Designing a Minibinder Against a KAS III C-Terminal Domain

The target is the 3-oxoacyl-[acyl-carrier-protein] synthase III C-terminal domain-containing protein from Actinomycetes, and the sequence used may be one domain of it. This enzyme family is best known for starting fatty acid chains in bacteria.

Target sequence: MGWNVSANGFQLVMSRDVPRMASDYLGAEVTDFLSEYGLTTADVSTWVCHPGGPKVLDAVSEALDVPSAALRHSWDSMRDNGNISSASVLDVLNRTLTAPPARGTTGLLLAMGPGFSFELVLLGW

The binder is a minibinder of 92 residues.

Starting design: MKSLGDAFRSIMLDELQSLGPGTAESPAERAELRDRIREAASGDEPDEVTDEGIAEIREIIEEMTDPEDRQMMLEMLDLFEDVLRKYRAFRQ

Modelled complex:
Amino acid sequence: MGWNVSANGFQLVMSRDVPRMASDYLGAEVTDFLSEYGLTTADVSTWVCHPGGPKVLDAVSEALDVPSAALRHSWDSMRDNGNISSASVLDVLNRTLTAPPARGTTGLLLAMGPGFSFELVLLGW
Amino acid sequence: MKSLGDAFRSIMLDELQSLGPGTAESPAERAELRDRIREAASGDEPDEVTDEGIAEIREIIEEMTDPEDRQMMLEMLDLFEDVLRKYRAFRQ
């Protein structure tokens, strides 16, 4: 139920065509997703965001009202590797684990796959 | 909470699903590879991807015929192994 999504059900919120709309709808979609689990964006201490380009990262930062520092691993991955495939979000996660999150805290992984699909993955540490 | 193993499994299956035009594998072949990877990564415990599961996934990926797709998937698996090593060390 809550956190454990089946192998093919992990895109519940992301079946909509939100990534091609305006960036300001992303914040509402993330908020709605988190609320299904009794959470708000303030409860998310770790953001693992696909490094989809400067405009994408700026849009994410603005939509979620989080500082650029919260996305620094995404920016660092983009700087070092460029805007590449879905594998890039694993690079961001790998960097995050170098100075790992506190146990018992919540992370949100934001993946963007080919075909402009948009996926949210709730992580617990 | 979704485990790191569950997250990796989801990312890998999605990447395999999204291999684009120009791959040697047809959509049906990609679906079969996804099913086999899903089975290899399965376990009774929701947060577990075992060393045996990773080795099996590697064997499945090595069966892919498009060398660029195969290499990309192998690099993703290698990156995930690094993530697992760090996560396990963090939990110690």

In the starting model, two of the binder's four helices do most of the work. Helix 1 places L4, F8 and I11 against L93 and L90 of the target, and E15 hydrogen-bonds to the target's S86. Helix 4 runs alongside with M76, L79, V83, K86 and F90, reaching from the target's A87 to its P100 and R103. At the binder's N-terminus, M1 and K2 rest on the target's L122 and V121. The target surface is thus largely a greasy helix (L90, L93, L97) with polar N94 and T98 on it, bordered by strands and by the final residue, W125.

All of this is computed, not measured: the structures are modelled, and each verdict reflects how favorable a model finds the interface. Each candidate below is compared with the parent sequence, meaning the best design so far.

1. Problem: Positions 72 and 90 both lie on the binder's helix 4, the second near its end. Does the M72->Q + F90->M variant hold on to the target more tightly? Solution: Seemingly yes; it is predicted to bind better, and it becomes the parent sequence. Residue 72 has no steady contact with the target before or after. F90 sits against the target's P100 and R103, while M90 lies against L97, P100 and W125, and the backbone hydrogen bond to R103 survives. Both side chains are apolar, so the gain may come from the more apolar surroundings M90 finds, though the two substitutions are not tested apart.

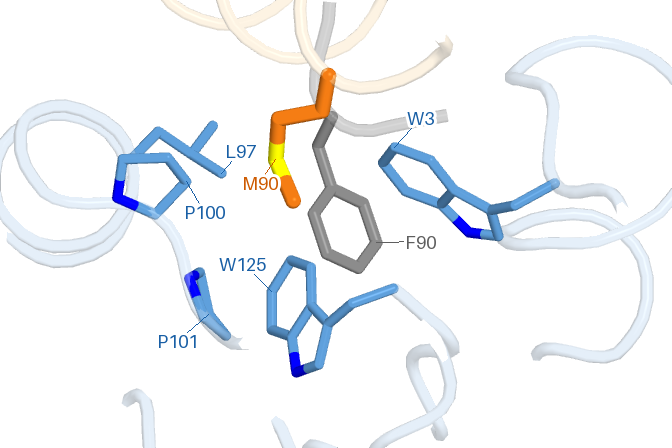
M90 (orange) and the earlier F90 (gray), with the old binder laid onto the new pose, near the target's L97, P100 and W125 (blue). Throughout, dashed lines are the polar contacts of just the one model drawn; a bond that most other predictions lack is treated as absent in the text.

2. Problem: Take E48 in a binder loop and Y87 on helix 4. If it isn't too much trouble, could you say whether E48->K + Y87->E is likely to hurt the interaction with the target? Solution: Yes, it likely hurts it; the candidate is predicted to bind worse, and the parent sequence stays. Residue 48 never meets the target steadily. Y87 makes light contact with the target's L97 and G124, and E87 loses even that. The whole pose also shifts: I11 leaves the target's A87, D14 leaves P114 and K86 no longer packs against N94. A negative charge is probably a poor replacement for an aromatic ring beside apolar L97.

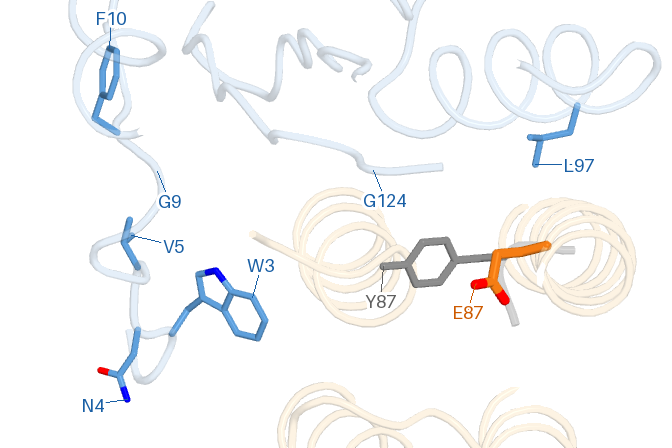
The Y87->E substitution, with the target's L97 and G124 among the residues drawn.

3. Problem: L79 and K86 sit on the same helix 4, one apolar and one charged. Label the L79->K + K86->L variant as gain, loss or neutral with respect to binding. Solution: Loss, and a large one by prediction, so the parent sequence is kept. In the parent, L79 packs against the target's L90, D91 and N94, while K86 hydrogen-bonds to N94 and T98 and lies along L97. The model cannot place the variant reliably, so its new contacts cannot be read. The pair puts a charge where the parent has a greasy contact and removes the charge from a polar one, which plausibly costs binding, but the share of each change is unknown.

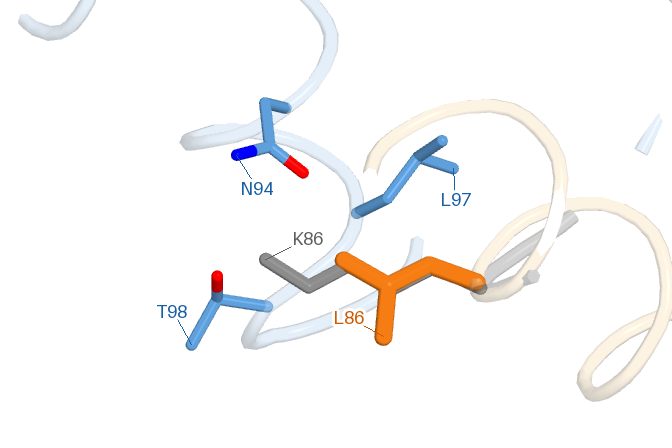
The K86->L substitution, with the variant laid onto the earlier design's pose, near the target's N94, L97 and T98.

4. Problem: Three positions change together here, one in the N-terminal loop and two on helix 1. Would K2->N + I11->V + D14->L be a gain or a loss for binding to the target? Solution: A gain, by prediction, and the triple variant is the new parent sequence. N2 now packs against the target's L122, where K2 has no steady contact. V11 keeps all of I11's neighbors: A87, V89 and L90. D14 touches only P114, whereas L14 reaches A111, G113 and E119. Swapping an acid for an apolar side chain near apolar A111 and acidic E119 is a likely help, but the credit cannot be divided among the three.

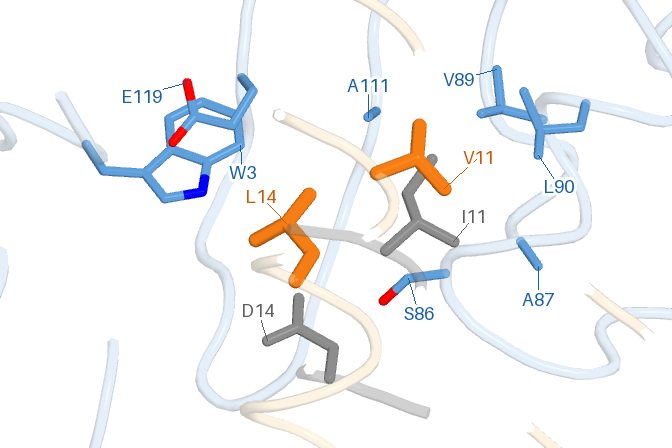
The D14->L and I11->V substitutions, with the target's A87, V89, L90, A111 and E119 among the residues drawn.

5. Problem: Loop residue N2 and helix 4 residue Y87 both become leucine. Does the N2->L + Y87->L variant hold on to the target more tightly? Solution: Seemingly not; its predicted grip loosens badly, and the parent sequence is unchanged. L2 loses N2's contact with the target's L122. L87 actually keeps W125 and adds L97, so a count of neighbors at that position does not explain the result. The pose shifts, however, and K86 and M90 lose their packing on the target's N94 and W125. The contacts do not show which leucine is to blame.

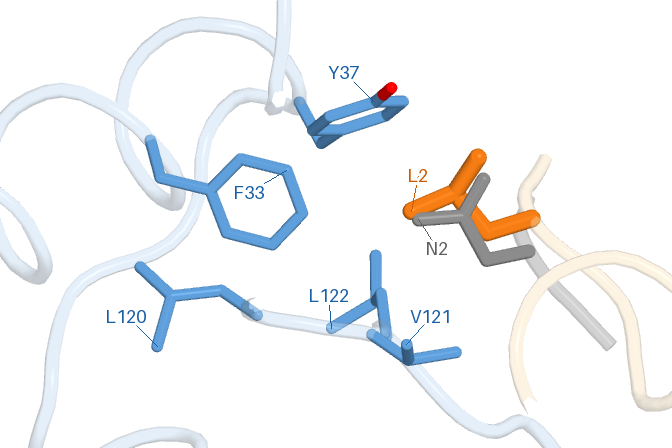
The N2->L substitution, with the target's L120, V121 and L122 among the residues drawn.

6. Problem: Helix 4 residue Y87 is now changed alone. Could you kindly say whether Y87->T is likely to hurt the interaction with the target? Solution: Yes, it likely does; the candidate is predicted to be worse and is not carried forward. Y87 packs against the target's W125, while the much smaller T87 only grazes L97. M90 loses W125 as well. L79 gains a backbone hydrogen bond to the target's N94, which evidently does not make up for it. The lost aromatic bulk is the likely reason, and with a single substitution, position 87 itself is responsible.

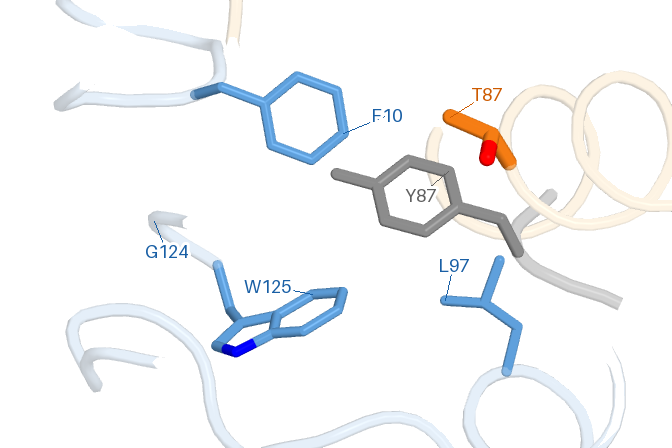
The Y87->T substitution, near the target's L97, G124 and W125.

7. Problem: D82, also on helix 4, gives up its acid for a small hydroxyl. Label the D82->S variant as gain, loss or neutral with respect to binding. Solution: Neutral; predicted binding is about the same, and the parent sequence stays in place. D82 has only a slight contact with the target's N94, and S82 forms a hydrogen bond to it. Meanwhile Y87 loses its packing on the target's W125. One plausible reading is that the new polar contact and the lost aromatic one offset each other.

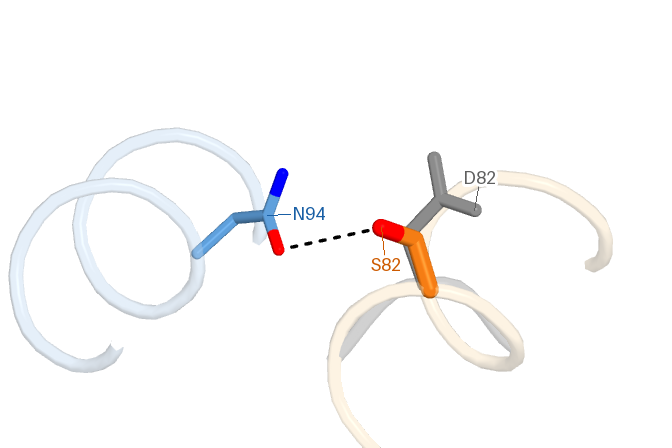
The D82->S substitution, beside the target's N94.

8. Problem: Helix 1 residue V11 grows by one carbon, and helix 4 residue Y87 becomes charged. Would V11->I + Y87->R be a gain or a loss for binding to the target? Solution: A loss, by prediction, so the parent sequence remains. I11 holds on to the target's V89 and L90 and picks up L109, but lets go of A87. R87 gives up packing on W125 for faint contact with L97 and G124, and L79 drops D91. A positive charge probably serves this apolar corner less well than an aromatic ring, though the change at position 11 may contribute.

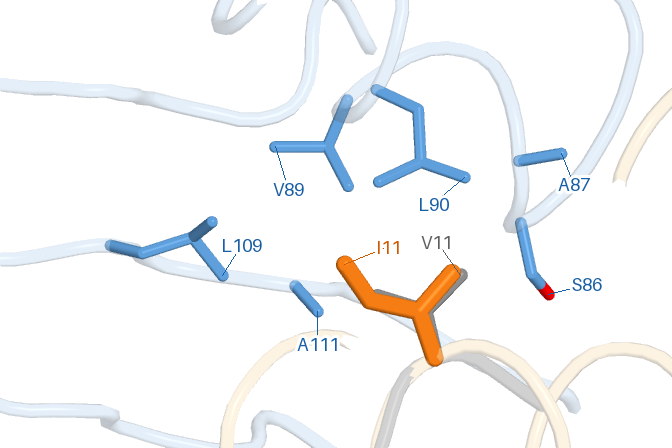
The V11->I substitution, with the target's A87, V89, L90 and L109 among the residues drawn.

9. Problem: S3 lies in the N-terminal loop, A7 on helix 1 and L79 on helix 4. Does the S3->G + A7->Y + L79->I variant hold on to the target more tightly? Solution: Seemingly not; the predicted grip is far weaker, and the parent sequence stands. Y7 gains the target's L90 and L109 while keeping V121, yet the pose shifts around it. N2 loses L122, S10 loses E119 and L14 loses A111. G3 no longer brushes the target's strand at 121 to 123, and I79 loses N94. The bulky tyrosine may force the helix to move, but the three changes cannot be separated.

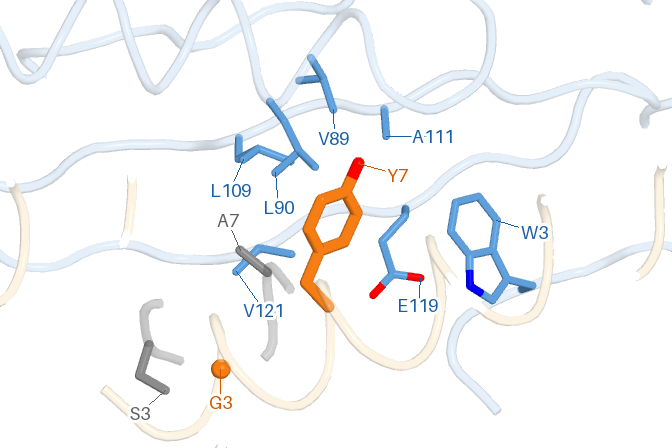
The A7->Y and S3->G substitutions, with the target's L90, L109 and V121 among the residues drawn.

10. Problem: Two interface residues are trimmed, A7 on helix 1 and V83 on helix 4. Might A7->G + V83->A hurt the interaction with the target? Solution: Yes, it likely does; predicted binding is worse, and the variant is set aside. G7 merely grazes the target's V121, which A7 packs against. A83 keeps L93, but its contact with N94 is now a backbone hydrogen bond instead of side-chain packing. V11 also loses A87, and K86 loses its packing on N94. Less apolar surface at both positions is a sensible explanation, with neither singled out.

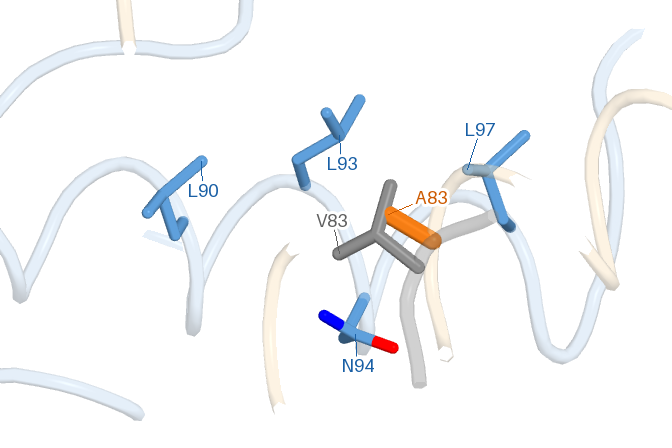
The V83->A substitution, near the target's L90, L93, N94 and L97.

11. Problem: This time two side chains grow, S10 on helix 1 and V83 on helix 4. Label the S10->M + V83->I variant as gain, loss or neutral with respect to binding. Solution: Neutral; the prediction barely moves, and the parent sequence is retained. M10 keeps the target's E119 and adds A111 and V121. I83 keeps L93 and N94 and adds L90, which M76 now reaches too. L14, however, loses A111. The extra contacts bring no predicted benefit, and the structure does not clearly say why.

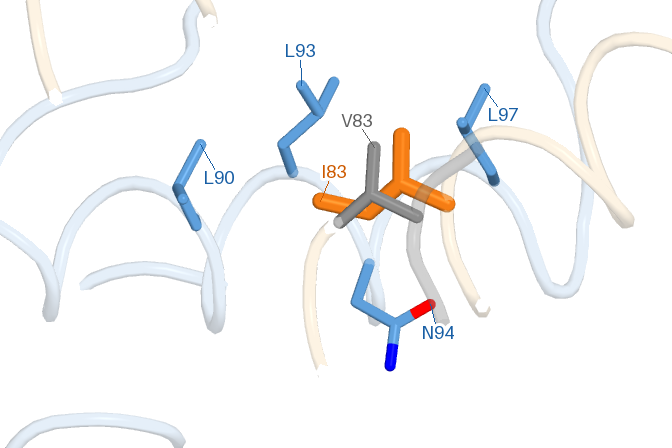
The V83->I substitution, near the target's L90, L93, N94 and L97.

12. Problem: Helix 4 residue Y87 exchanges one aromatic ring for a larger one. Would Y87->W be a gain or a loss for binding to the target? Solution: A gain, by prediction, and W87 enters the parent sequence. Y87 packs on the target's W125 alone, while W87 covers both L97 and W125. M90 adds L97, and the side chain of R91 hydrogen-bonds to the backbone of G124. N2 loses L122, so that contact is evidently not essential. The larger, mostly apolar ring system probably suits this corner, and here the substitution stands alone.

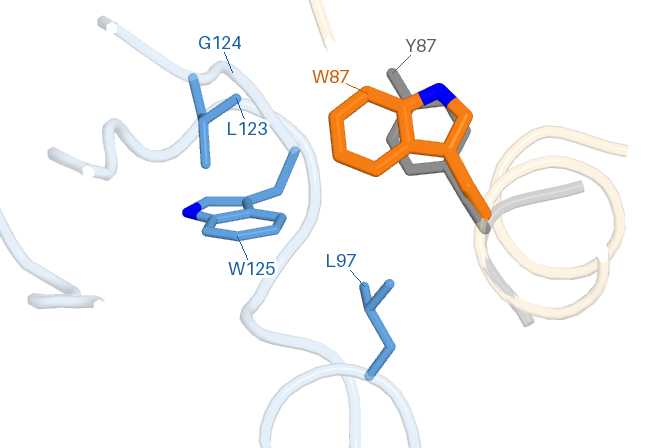
The Y87->W substitution, near the target's L97, L123, G124 and W125.

13. Problem: S10 faces the target from helix 1, and I57 lies on helix 3. Does the S10->V + I57->V variant hold on to the target more tightly? Solution: Seemingly yes; it is predicted to bind better and becomes the parent sequence. S10 packs on the target's E119, and V10 adds V121. Residue 57 has no steady target contact in either form. An apolar side chain next to V121 is the likelier source of the gain, although the pair is not split.

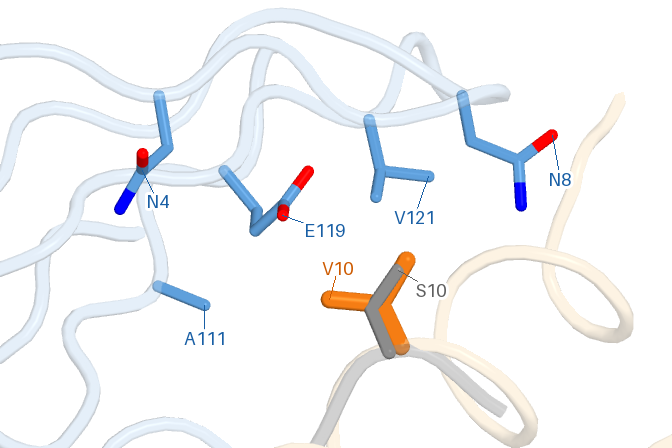
The S10->V substitution, with the target's A111, E119 and V121 among the residues drawn.

14. Problem: Helix 1 residue E15 trades its acid for an aromatic ring. Is E15->Y likely to hurt the interaction with the target? Solution: Yes, it likely does; the candidate is predicted to be worse, and the parent sequence holds. E15 hydrogen-bonds to the target's S85 and to the backbone of S86 and A87. Y15 packs on S85 and A87 but makes none of those hydrogen bonds. Their loss is the probable cause.

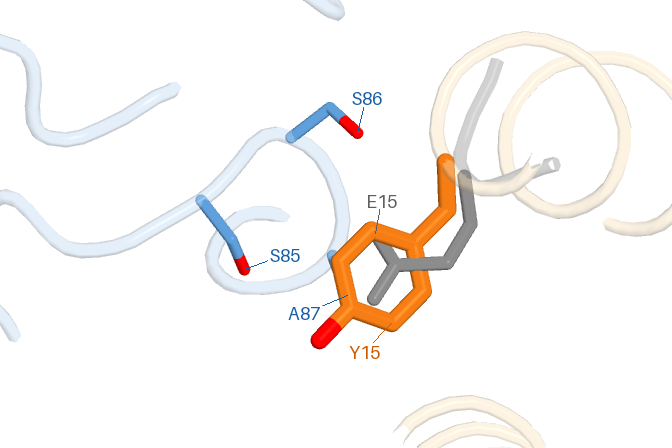
The E15->Y substitution, near the target's S85, S86 and A87.

15. Problem: V10 on helix 1 and K86 on helix 4 both turn into isoleucine. Label the V10->I + K86->I variant as gain, loss or neutral with respect to binding. Solution: Loss, by prediction, and the parent sequence is kept. I10 holds the target's E119 but loses V121. I86 still packs on L97, but the hydrogen bonds to N94 and T98 are gone, as is M90's contact with W125. Losing the lysine's polar contacts likely matters, though position 10 may share the blame.

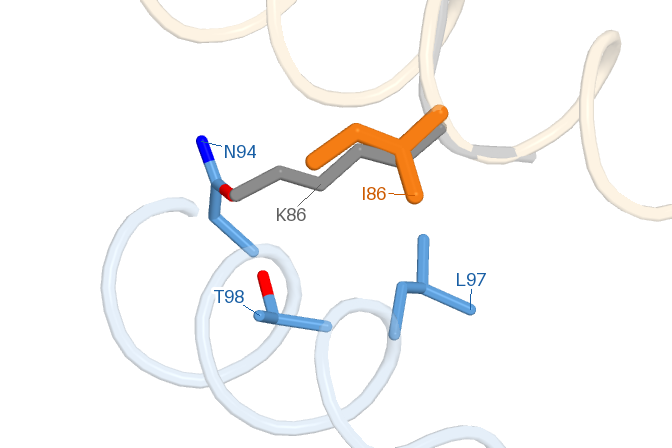
The K86->I substitution, near the target's N94, L97 and T98.

16. Problem: D6 on helix 1 lengthens, while A31 on helix 2 and E68 on helix 4 also change. Would D6->E + A31->Q + E68->A be a gain or a loss for binding to the target? Solution: Neither one; predicted binding is about the same, and the parent sequence is unchanged. E6 packs on the target's V121, which D6 only grazes. Residues 31 and 68 have no steady target contact in either form. The added contact at position 6 seems to be worth little.

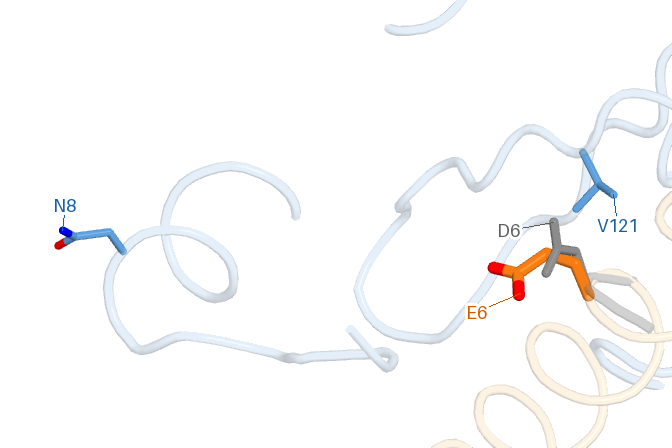
The D6->E substitution, near the target's N8 and V121.

The best design overall is therefore the one from candidate 13, predicted to bind far better than the starting design. It carries K2->N, S10->V, I11->V, D14->L, I57->V, M72->Q, Y87->W and F90->M.

Final design: MNSLGDAFRVVMLLELQSLGPGTAESPAERAELRDRIREAASGDEPDEVTDEGIAEVREIIEEMTDPEDRQQMLEMLDLFEDVLRKWRAMRQ

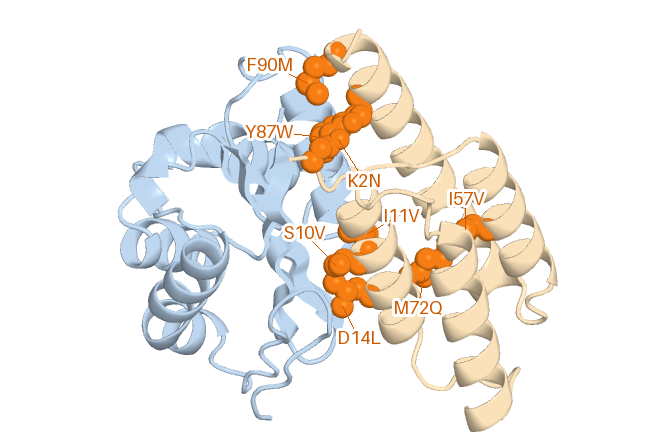
The whole final complex, with the target in pale blue, the binder in pale orange and the side chains that differ from the start as orange spheres.

Problem: What does this target want from a binder? Solution: The predictions favor two helices that match greasy to greasy and polar to polar. Position 87 is the clearest lesson: a large aromatic does best beside the target's L97 and W125, with tryptophan ahead of tyrosine. Threonine alone is worse, and glutamate, arginine and leucine all appear in losing combinations. Nearby, methionine at 90 seems to suit L97, P100 and W125.

On helix 1, E15 is worth keeping for its hydrogen bonds around the target's S85 to A87. Apolar side chains appear to suit positions 10, 11 and 14, with valine at 10 and 11 and leucine at 14, but size matters: methionine at 10 brings no gain in its pairing, and isoleucine at 10 or 11 appears only in losing pairs.

On helix 4, L79 and K86 are best left alone. Every variant that changes either one is predicted to be worse, though always alongside other substitutions. Position 83 seems to accept valine or isoleucine, while alanine appears in a losing pair. The choices to avoid are charge or lost bulk at 87, loss of the polar groups at 15 and 86, and the assumption that more contacts always mean tighter predicted binding.